Mutating a minibinder against a Vibrio DUF4087 domain-containing protein

The target is a DUF4087 domain-containing protein from Vibrio, or possibly one domain of it.

Target sequence: MKFKFMLCALLLPLSLHAAENRCGWVLNPTPHNVWLHDRDGTWTISMMGDYLEETPSLYRFSEAFVDESQVVRNNGVYGYACACMKVNIDQERERITKIYQVNQLSLKRCQDDRAIADYVLD

Starting binder sequence: MSVSEGWEEYEKMVFEISFEKIKELGEKGEGKEEVRKLNIMILSQLQGLSPVFKDKEKLKEMIEILEKYEDEELKEIKEILEKIVQ

In silico complex, binder last:
Amino acid sequence: MKFKFMLCALLLPLSLHAAENRCGWVLNPTPHNVWLHDRDGTWTISMMGDYLEETPSLYRFSEAFVDESQVVRNNGVYGYACACMKVNIDQERERITKIYQVNQLSLKRCQDDRAIADYVLD
Amino acid sequence: MSVSEGWEEYEKMVFEISFEKIKELGEKGEGKEEVRKLNIMILSQLQGLSPVFKDKEKLKEMIEILEKYEDEELKEIKEILEKIVQ
């Protein structure tokens, strides 16, 4: 009797993906290759042949960077910006799997963060 | 041509090839999954930076094609494209 209750409680982890707030450099340096680099790592959003397919996430991401003065275009139209994002992470694949919100920050916010500032130097 | 100019021309070419494929499939009402994947690829980049998002006439034509499928997943994509062309 007691073992059945304990076993059920221990063996049924809730597959609940809590949204995380992550801030850092958002990079799109070449077509279709997009990632977030924050103080904890580098998280792929999309890459050639392996895209984030949750379409509301793509729209939120694609439309979030409205302040052109705070986007660096260092490869034609491609480049990077600074943002905070509310996301789901797949830790094992090092990927963002869902984007709930994107808030563009000034470039200075990432430049002043010693943990990430040097990632985009050049 | 510089490397940065090469990437812009590459994206333009990929979009035109993808768009022609979408039109071909759309004329027959076929290849719904392939049409979805091509649109996902087109959307998978930083907002406003790609020349794809500036070609409003092709995006409007794509919206009309997606509507003909009467599919819930393609409808979601269509609605996103509608916001982009606004």
């Amino acid at each position: 009797m007691k073992f059945k209750f304990m076993l059920c409680a221990l063996l049924l982890p809730l597959s609940l993906h809590a949204a995380e707030n992550r801030c850092g450099w958002v990079l799109n340096p070449t077509p279709h290759n997009v990632w977030l680099h924050d103080r904890d790592g580098t998280w792929t959003i999309s890459m050639m042949g392996d895209y984030l397919e949750e379409t509301p996430s793509l729209y939120r991401f694609s439309e979030a960077f409205v302040d052109e003065s705070q986007v660096v275009r260092n490869n034609g139209v491609y480049g990077y910006a600074c943002a905070c994002m509310k996301v789901n992470i797949d830790q094992e694949r090092e990927r963002i799997t869902k984007i709930y919100q994107v808030n563009q920050l000034s470039l200075k916010r990432c430049q002043d963060d010693r943990a990430i500032a040097d990632y985009v130097l050049d | 041509m510089s490397v940065s100019e090469g990437w812009e021309e590459y994206e333009k070419m990929v979009f035109e090839i993808s768009f022609e494929k979408i039109k071909e499939l759309g004329e027959k009402g076929e290849g719904k999954e392939e049409v979805r994947k091509l649109n996902i690829m087109i959307l998978s980049q930083l907002q406003g930076l790609s020349p794809v998002f500036k070609d409003k006439e092709k995006l409007k034509e794509m919206i009309e094609i997606l509507e003909k499928y009467e599919d819930e997943e393609l409808k979601e994509i269509k609605e996103i494209l509608e916001k982009i062309v606004q």

All structures and binding outcomes here are computed predictions, not measurements.

1. What happens with I40E, given that Ile40 in the binder's second helix rests against target Tyr51, Glu53 and Leu58? It comes out far behind the starting design in the prediction, so that design remains the incumbent. The mutant cannot be placed reliably on the target, probably because it puts a negative charge in a partly hydrophobic patch beside the target's acidic Glu53.

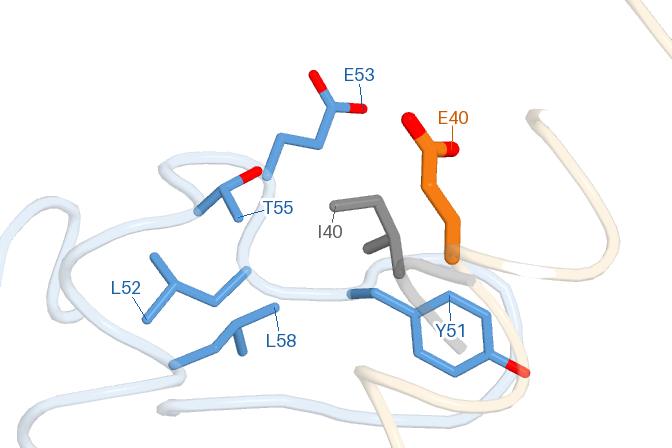
I40E with target Tyr51, Glu53 and Leu58, showing the old side chain in gray, the new one in orange and target residues in blue. The close-ups each come from a single predicted structure, whose polar contacts are dashed; only those that persist from model to model count as bonds in the text.

2. How does I80R fare, replacing a fourth-helix isoleucine that touches target Thr55 and Tyr59? The mutation is predicted to diminish binding and is dropped. Arginine keeps target Tyr59 and forms a salt bridge with Glu63 but loses Thr55, while contacts shift elsewhere. An ion pair may be poor compensation for isoleucine's compact packing.

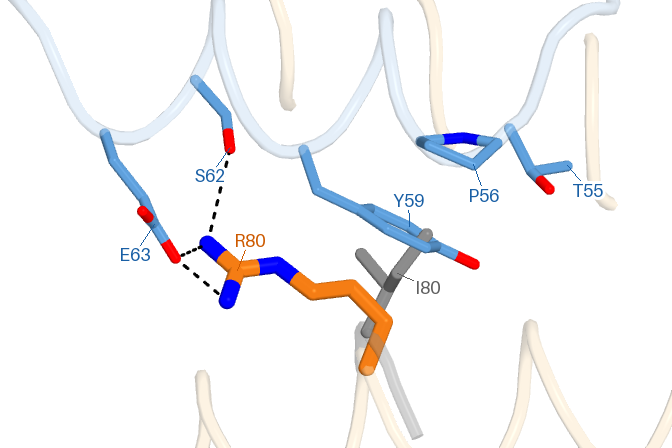
I80R with target Thr55, Tyr59 and Glu63.

3. Does F53I matter, when Phe53 sits in a binder loop without lasting target contact? It comes out ahead in the prediction and becomes the incumbent. Isoleucine makes no lasting contact either, so the effect is presumably indirect. Binder Leu43, Ser44 and Leu49 gain contacts with target Thr55, His32 and Phe65, respectively, but others disappear, leaving the cause unclear.

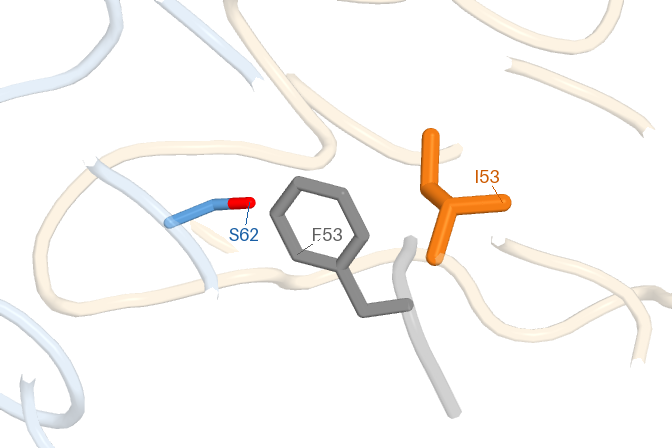
F53I with target Ser62.

4. What does S44Y do in the second helix, where serine hydrogen-bonds to target His32 and lies against Tyr51? It is predicted to diminish binding sharply, and serine stays. Tyrosine reaches target Ser46, Tyr51 and Leu58 and bonds to the Leu52 backbone, but gives up the His32 bond. Despite the added contacts, the site seems to suit a small polar residue.

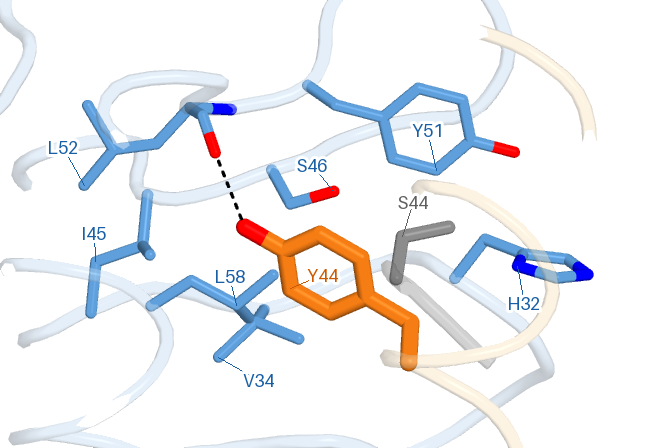
S44Y with target His32, Ser46, Tyr51, Leu52 and Leu58.

5. What follows from E11D, which shortens a first-helix glutamate lying against target Pro31? The prediction is about level, and the incumbent stands. Aspartate hydrogen-bonds to target Tyr78, while binder Trp7 and Tyr10 gain packing and Ser4 loses it. These changes may roughly cancel.

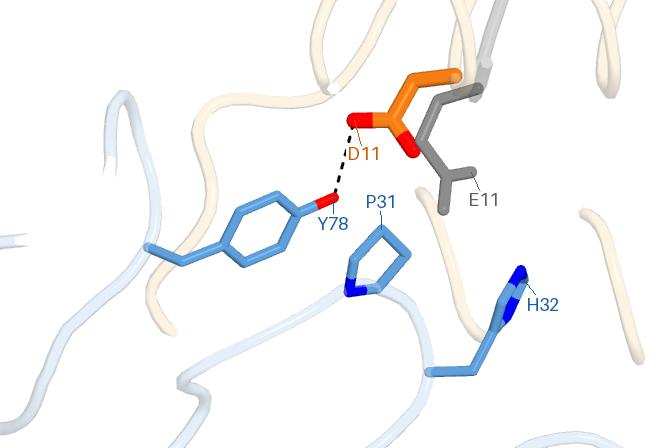
E11D with target Pro31, His32 and Tyr78.

6. How about L49T, at a loop leucine that nestles among target Val26, Asn28, Phe65 and Tyr80 and makes backbone hydrogen bonds to Asn28 and Arg73? This trial comes out behind in the prediction and is set aside. Threonine has only a hydrogen bond to target Asn28, and is likely too short and polar to fill this largely hydrophobic pocket.

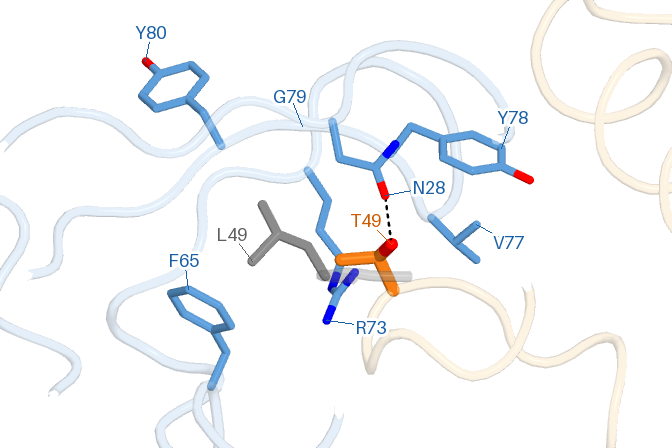
L49T with target Asn28, Phe65, Arg73 and Tyr80.

7. What if E11V puts valine in place of the glutamate touching target Pro31? The design falls far behind in the prediction, so glutamate remains. No dependable bound arrangement emerges to explain why. Since aspartate is tolerated in this incumbent, the site may need a polar or acidic group, and valine is also a poor helix former.

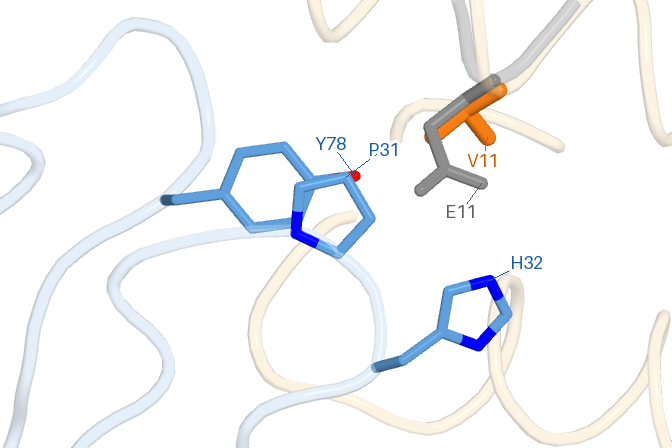
E11V with target Pro31, His32 and Tyr78.

8. Where does E76F lead, when the fourth-helix glutamate only grazes target Thr55 and Pro56? It is predicted to diminish binding and is not kept. Phenylalanine settles against both residues, but binder Leu43 loses its own contact with target Thr55, suggesting that the ring displaces existing packing.

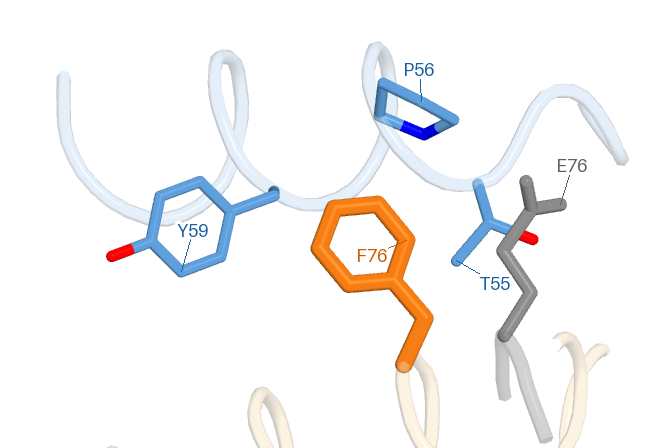
E76F with target Thr55, Pro56 and Tyr59.

9. What is the effect of E8P, at a first-helix glutamate leaning on target Val77? The incumbent stays ahead in the prediction. Proline makes no persistent target contact, and binder Ser50 also stops packing against target Val77, although binder Trp7 and Tyr10 gain contacts. Lacking a backbone amide hydrogen, proline may distort the helix.

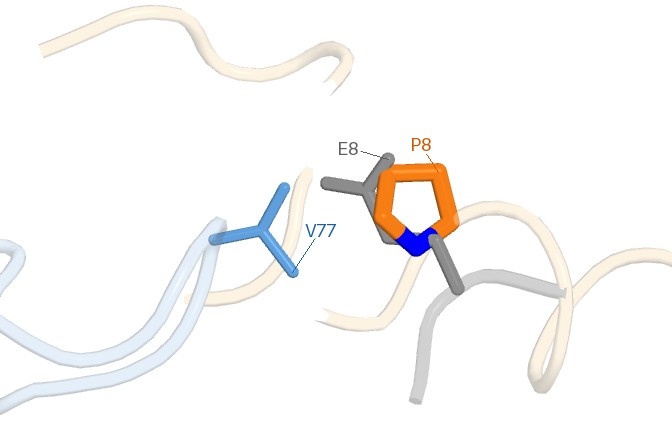
E8P with target Val77.

10. How does the binder respond to W7K, where a first-helix tryptophan covers target Thr30 and Pro31? Lysine is predicted to diminish binding and is discarded. It merely brushes target Asn75, with which binder Ser4 loses contact. A flexible, charged chain probably cannot replace a flat ring against proline.

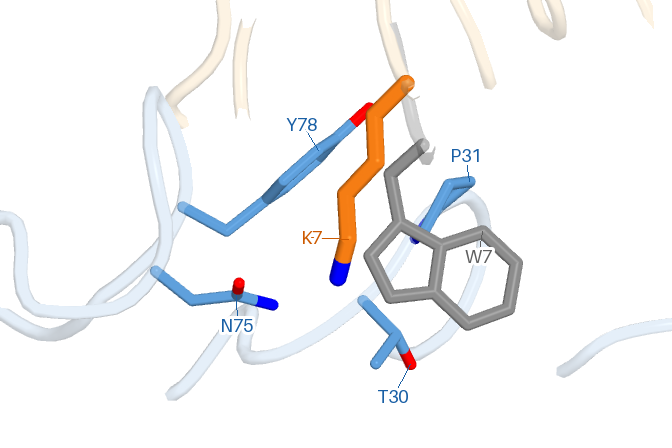
W7K with target Thr30, Pro31 and Asn75.

11. How does it respond to W7Y, replacing the same tryptophan over target Thr30 and Pro31? Tyrosine is predicted to boost binding, making F53I/W7Y the incumbent. It keeps both contacts and adds target Tyr78, while binder Tyr10 and Met41 gain packing on target Pro31 and His32, respectively. A smaller aromatic ring may let its neighbours settle closer.

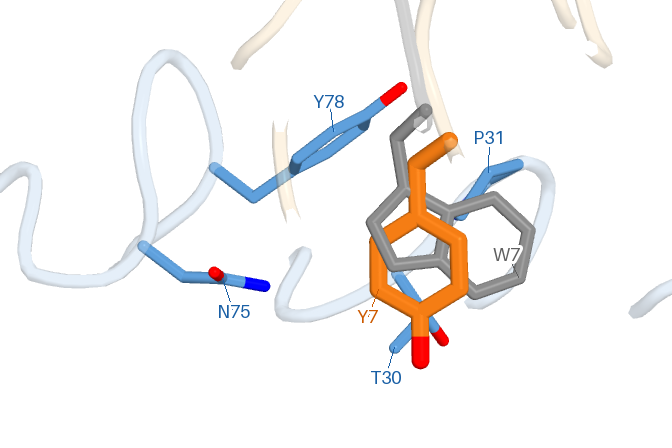
W7Y with target Thr30, Pro31 and Tyr78.

12. What comes of L49G, with the leucine now touching target Val26, Asn28, Phe65, Tyr80 and Ala81? It comes out far behind in the prediction, and leucine is retained. Glycine holds no stable contact, the backbone bonds to target Asn28 and Arg73 vanish, and the binder shifts on the target. Leucine appears to anchor the loop.

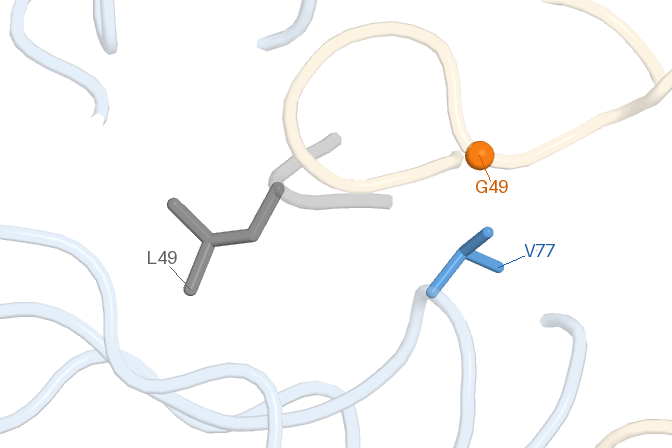
L49G with target Val77, the old binder superimposed on the new pose.

13. What does E11D do in the present incumbent, whose Glu11 both touches target Pro31 and hydrogen-bonds to Tyr78? Here it is predicted to diminish binding and is rejected. Aspartate keeps the bond but loses target Pro31, and binder Glu8, Met41 and Leu49 lose some packing. Because glutamate now supplies that bond itself, shortening it may bring only costs.

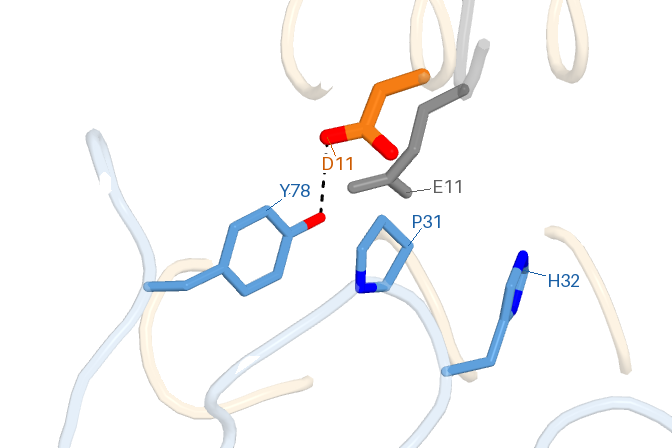
E11D with target Pro31, His32 and Tyr78.

14. Does L46F make a difference, given that this second-helix leucine has no persistent target contact in the incumbent? The mutant comes out behind in the prediction and is dropped. Phenylalanine reaches target Val34, Ile45, Ser46, Leu58 and Phe61, but binder Tyr10 loses its packing and binder Glu11 trades its bond with target Tyr78 for one with His32. The new ring may fit at the first helix's expense.

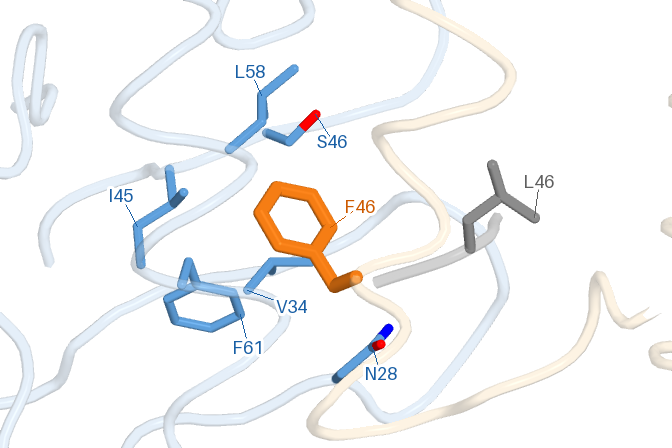
L46F with target Val34, Ile45, Ser46, Leu58 and Phe61, the old binder superimposed on the new pose.

15. What about Q45W, at a second-helix glutamine resting on target His32? The prediction puts it behind, leaving the incumbent unchanged. Tryptophan still touches only that histidine, while binder Ser4, Glu8 and Ser50 lose contacts with the target loop bearing Asn75 and Val77. The bulk seems to disturb the fit without finding new partners.

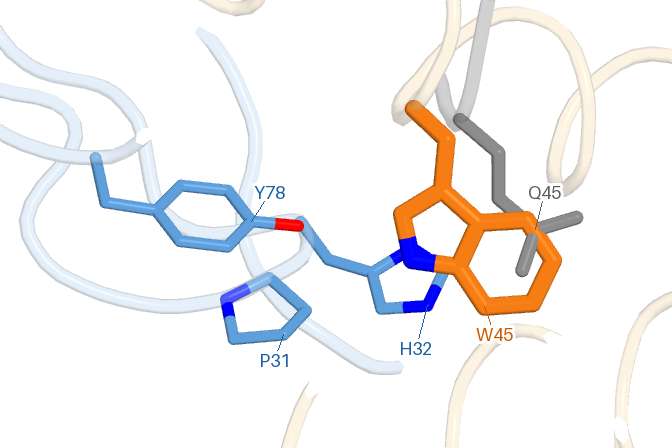
Q45W with target Pro31, His32 and Tyr78.

16. How does S50W turn out, at a loop serine that touches target Val77 and Tyr78, hydrogen-bonds to the Val77 backbone and bonds through its own backbone to Asn28? It is predicted to diminish binding greatly, so serine stays. Tryptophan preserves the packing but neither bond, and some packing elsewhere goes too. This close approach probably depends on a small side chain with a hydroxyl.

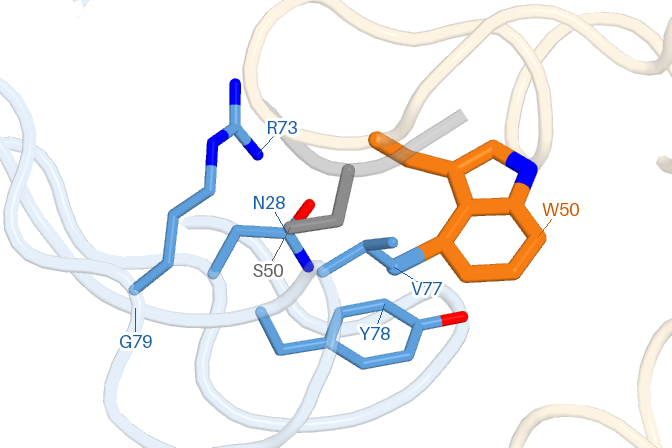
S50W with target Asn28, Val77 and Tyr78.

17. What results from L49M, exchanging the leucine among target Val26, Asn28, Phe65, Tyr80 and Ala81? Methionine comes out behind in the prediction and is not adopted. It retains most of the pocket but loses both packing and backbone bonding to target Asn28, and binder Ser50 loses its bond to target Val77. Leucine's branched shape apparently matters along with its hydrophobicity.

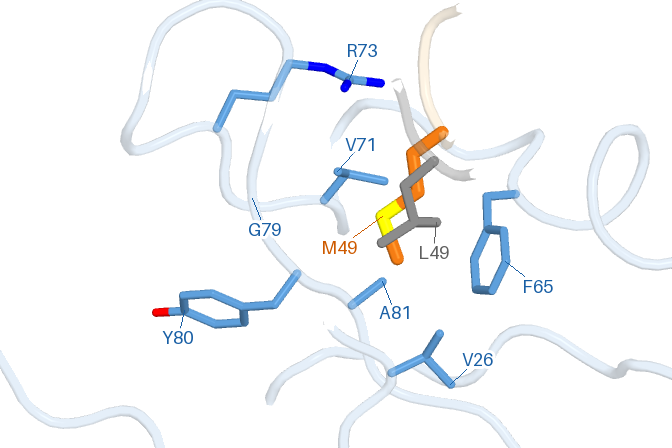
L49M with target Val26, Phe65, Tyr80 and Ala81.

18. What happens with Q47T, where a second-helix glutamine meets target Leu58, Tyr59 and Ser62? The mutation is predicted to boost binding and joins the incumbent. Threonine keeps target Leu58 and Ser62 and lets go of Tyr59. The contacts do not explain the gain, though a shorter side chain may sacrifice less freedom on binding.

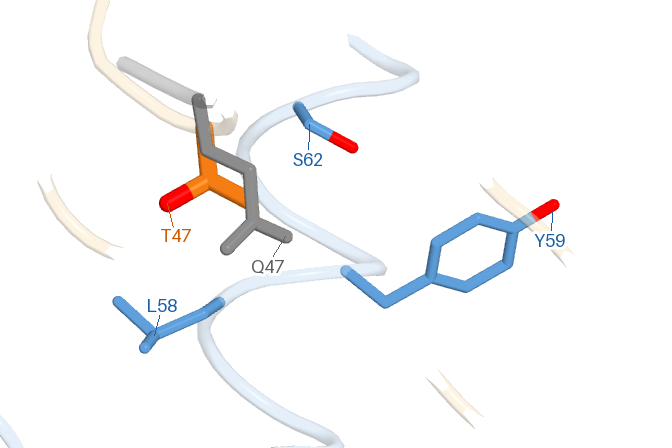
Q47T with target Leu58, Tyr59 and Ser62.

The best design overall is W7Y/Q47T/F53I, which comes out far ahead of the start in the prediction and has a confidently modelled interface.

Final binder sequence: MSVSEGYEEYEKMVFEISFEKIKELGEKGEGKEEVRKLNIMILSQLTGLSPVIKDKEKLKEMIEILEKYEDEELKEIKEILEKIVQ

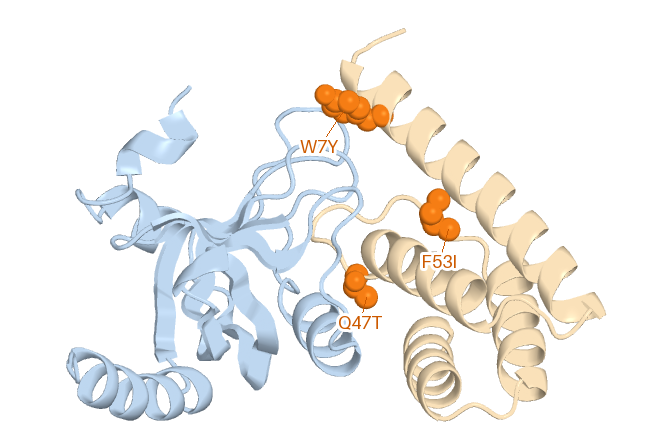
The whole final complex, with the target in pale blue, the binder in pale orange and the W7Y/Q47T/F53I side chains as orange spheres.

What, then, does this target want from a binder? The predictions favor a loop anchored by binder Leu49 in the pocket around target Phe65, Tyr80 and Ala81, with binder Ser50 hydrogen-bonding to target Asn28 and Val77. On the first helix they favor an aromatic residue at position 7, tyrosine over tryptophan, and glutamate at 11, both against target Pro31 and Tyr78.

On the second helix, they favor hydrophobic Ile40 against target Tyr51, small polar Ser44 bonded to target His32, and compact Thr47 beside target Leu58 and Ser62. Isoleucine is also preferred to arginine at binder position 80, against target Thr55 and Tyr59, and to phenylalanine at binder position 53, where it makes no lasting contact.

The predictions argue most strongly against giving the binder an acid at 40, valine at 11, glycine at 49 or a large ring at 44 or 50. They also disfavor proline at 8, lysine at 7 and aromatic bulk at 45, 46 or 76. In these models, extra contacts from a larger side chain tend not to repay the packing and hydrogen bonds that are lost.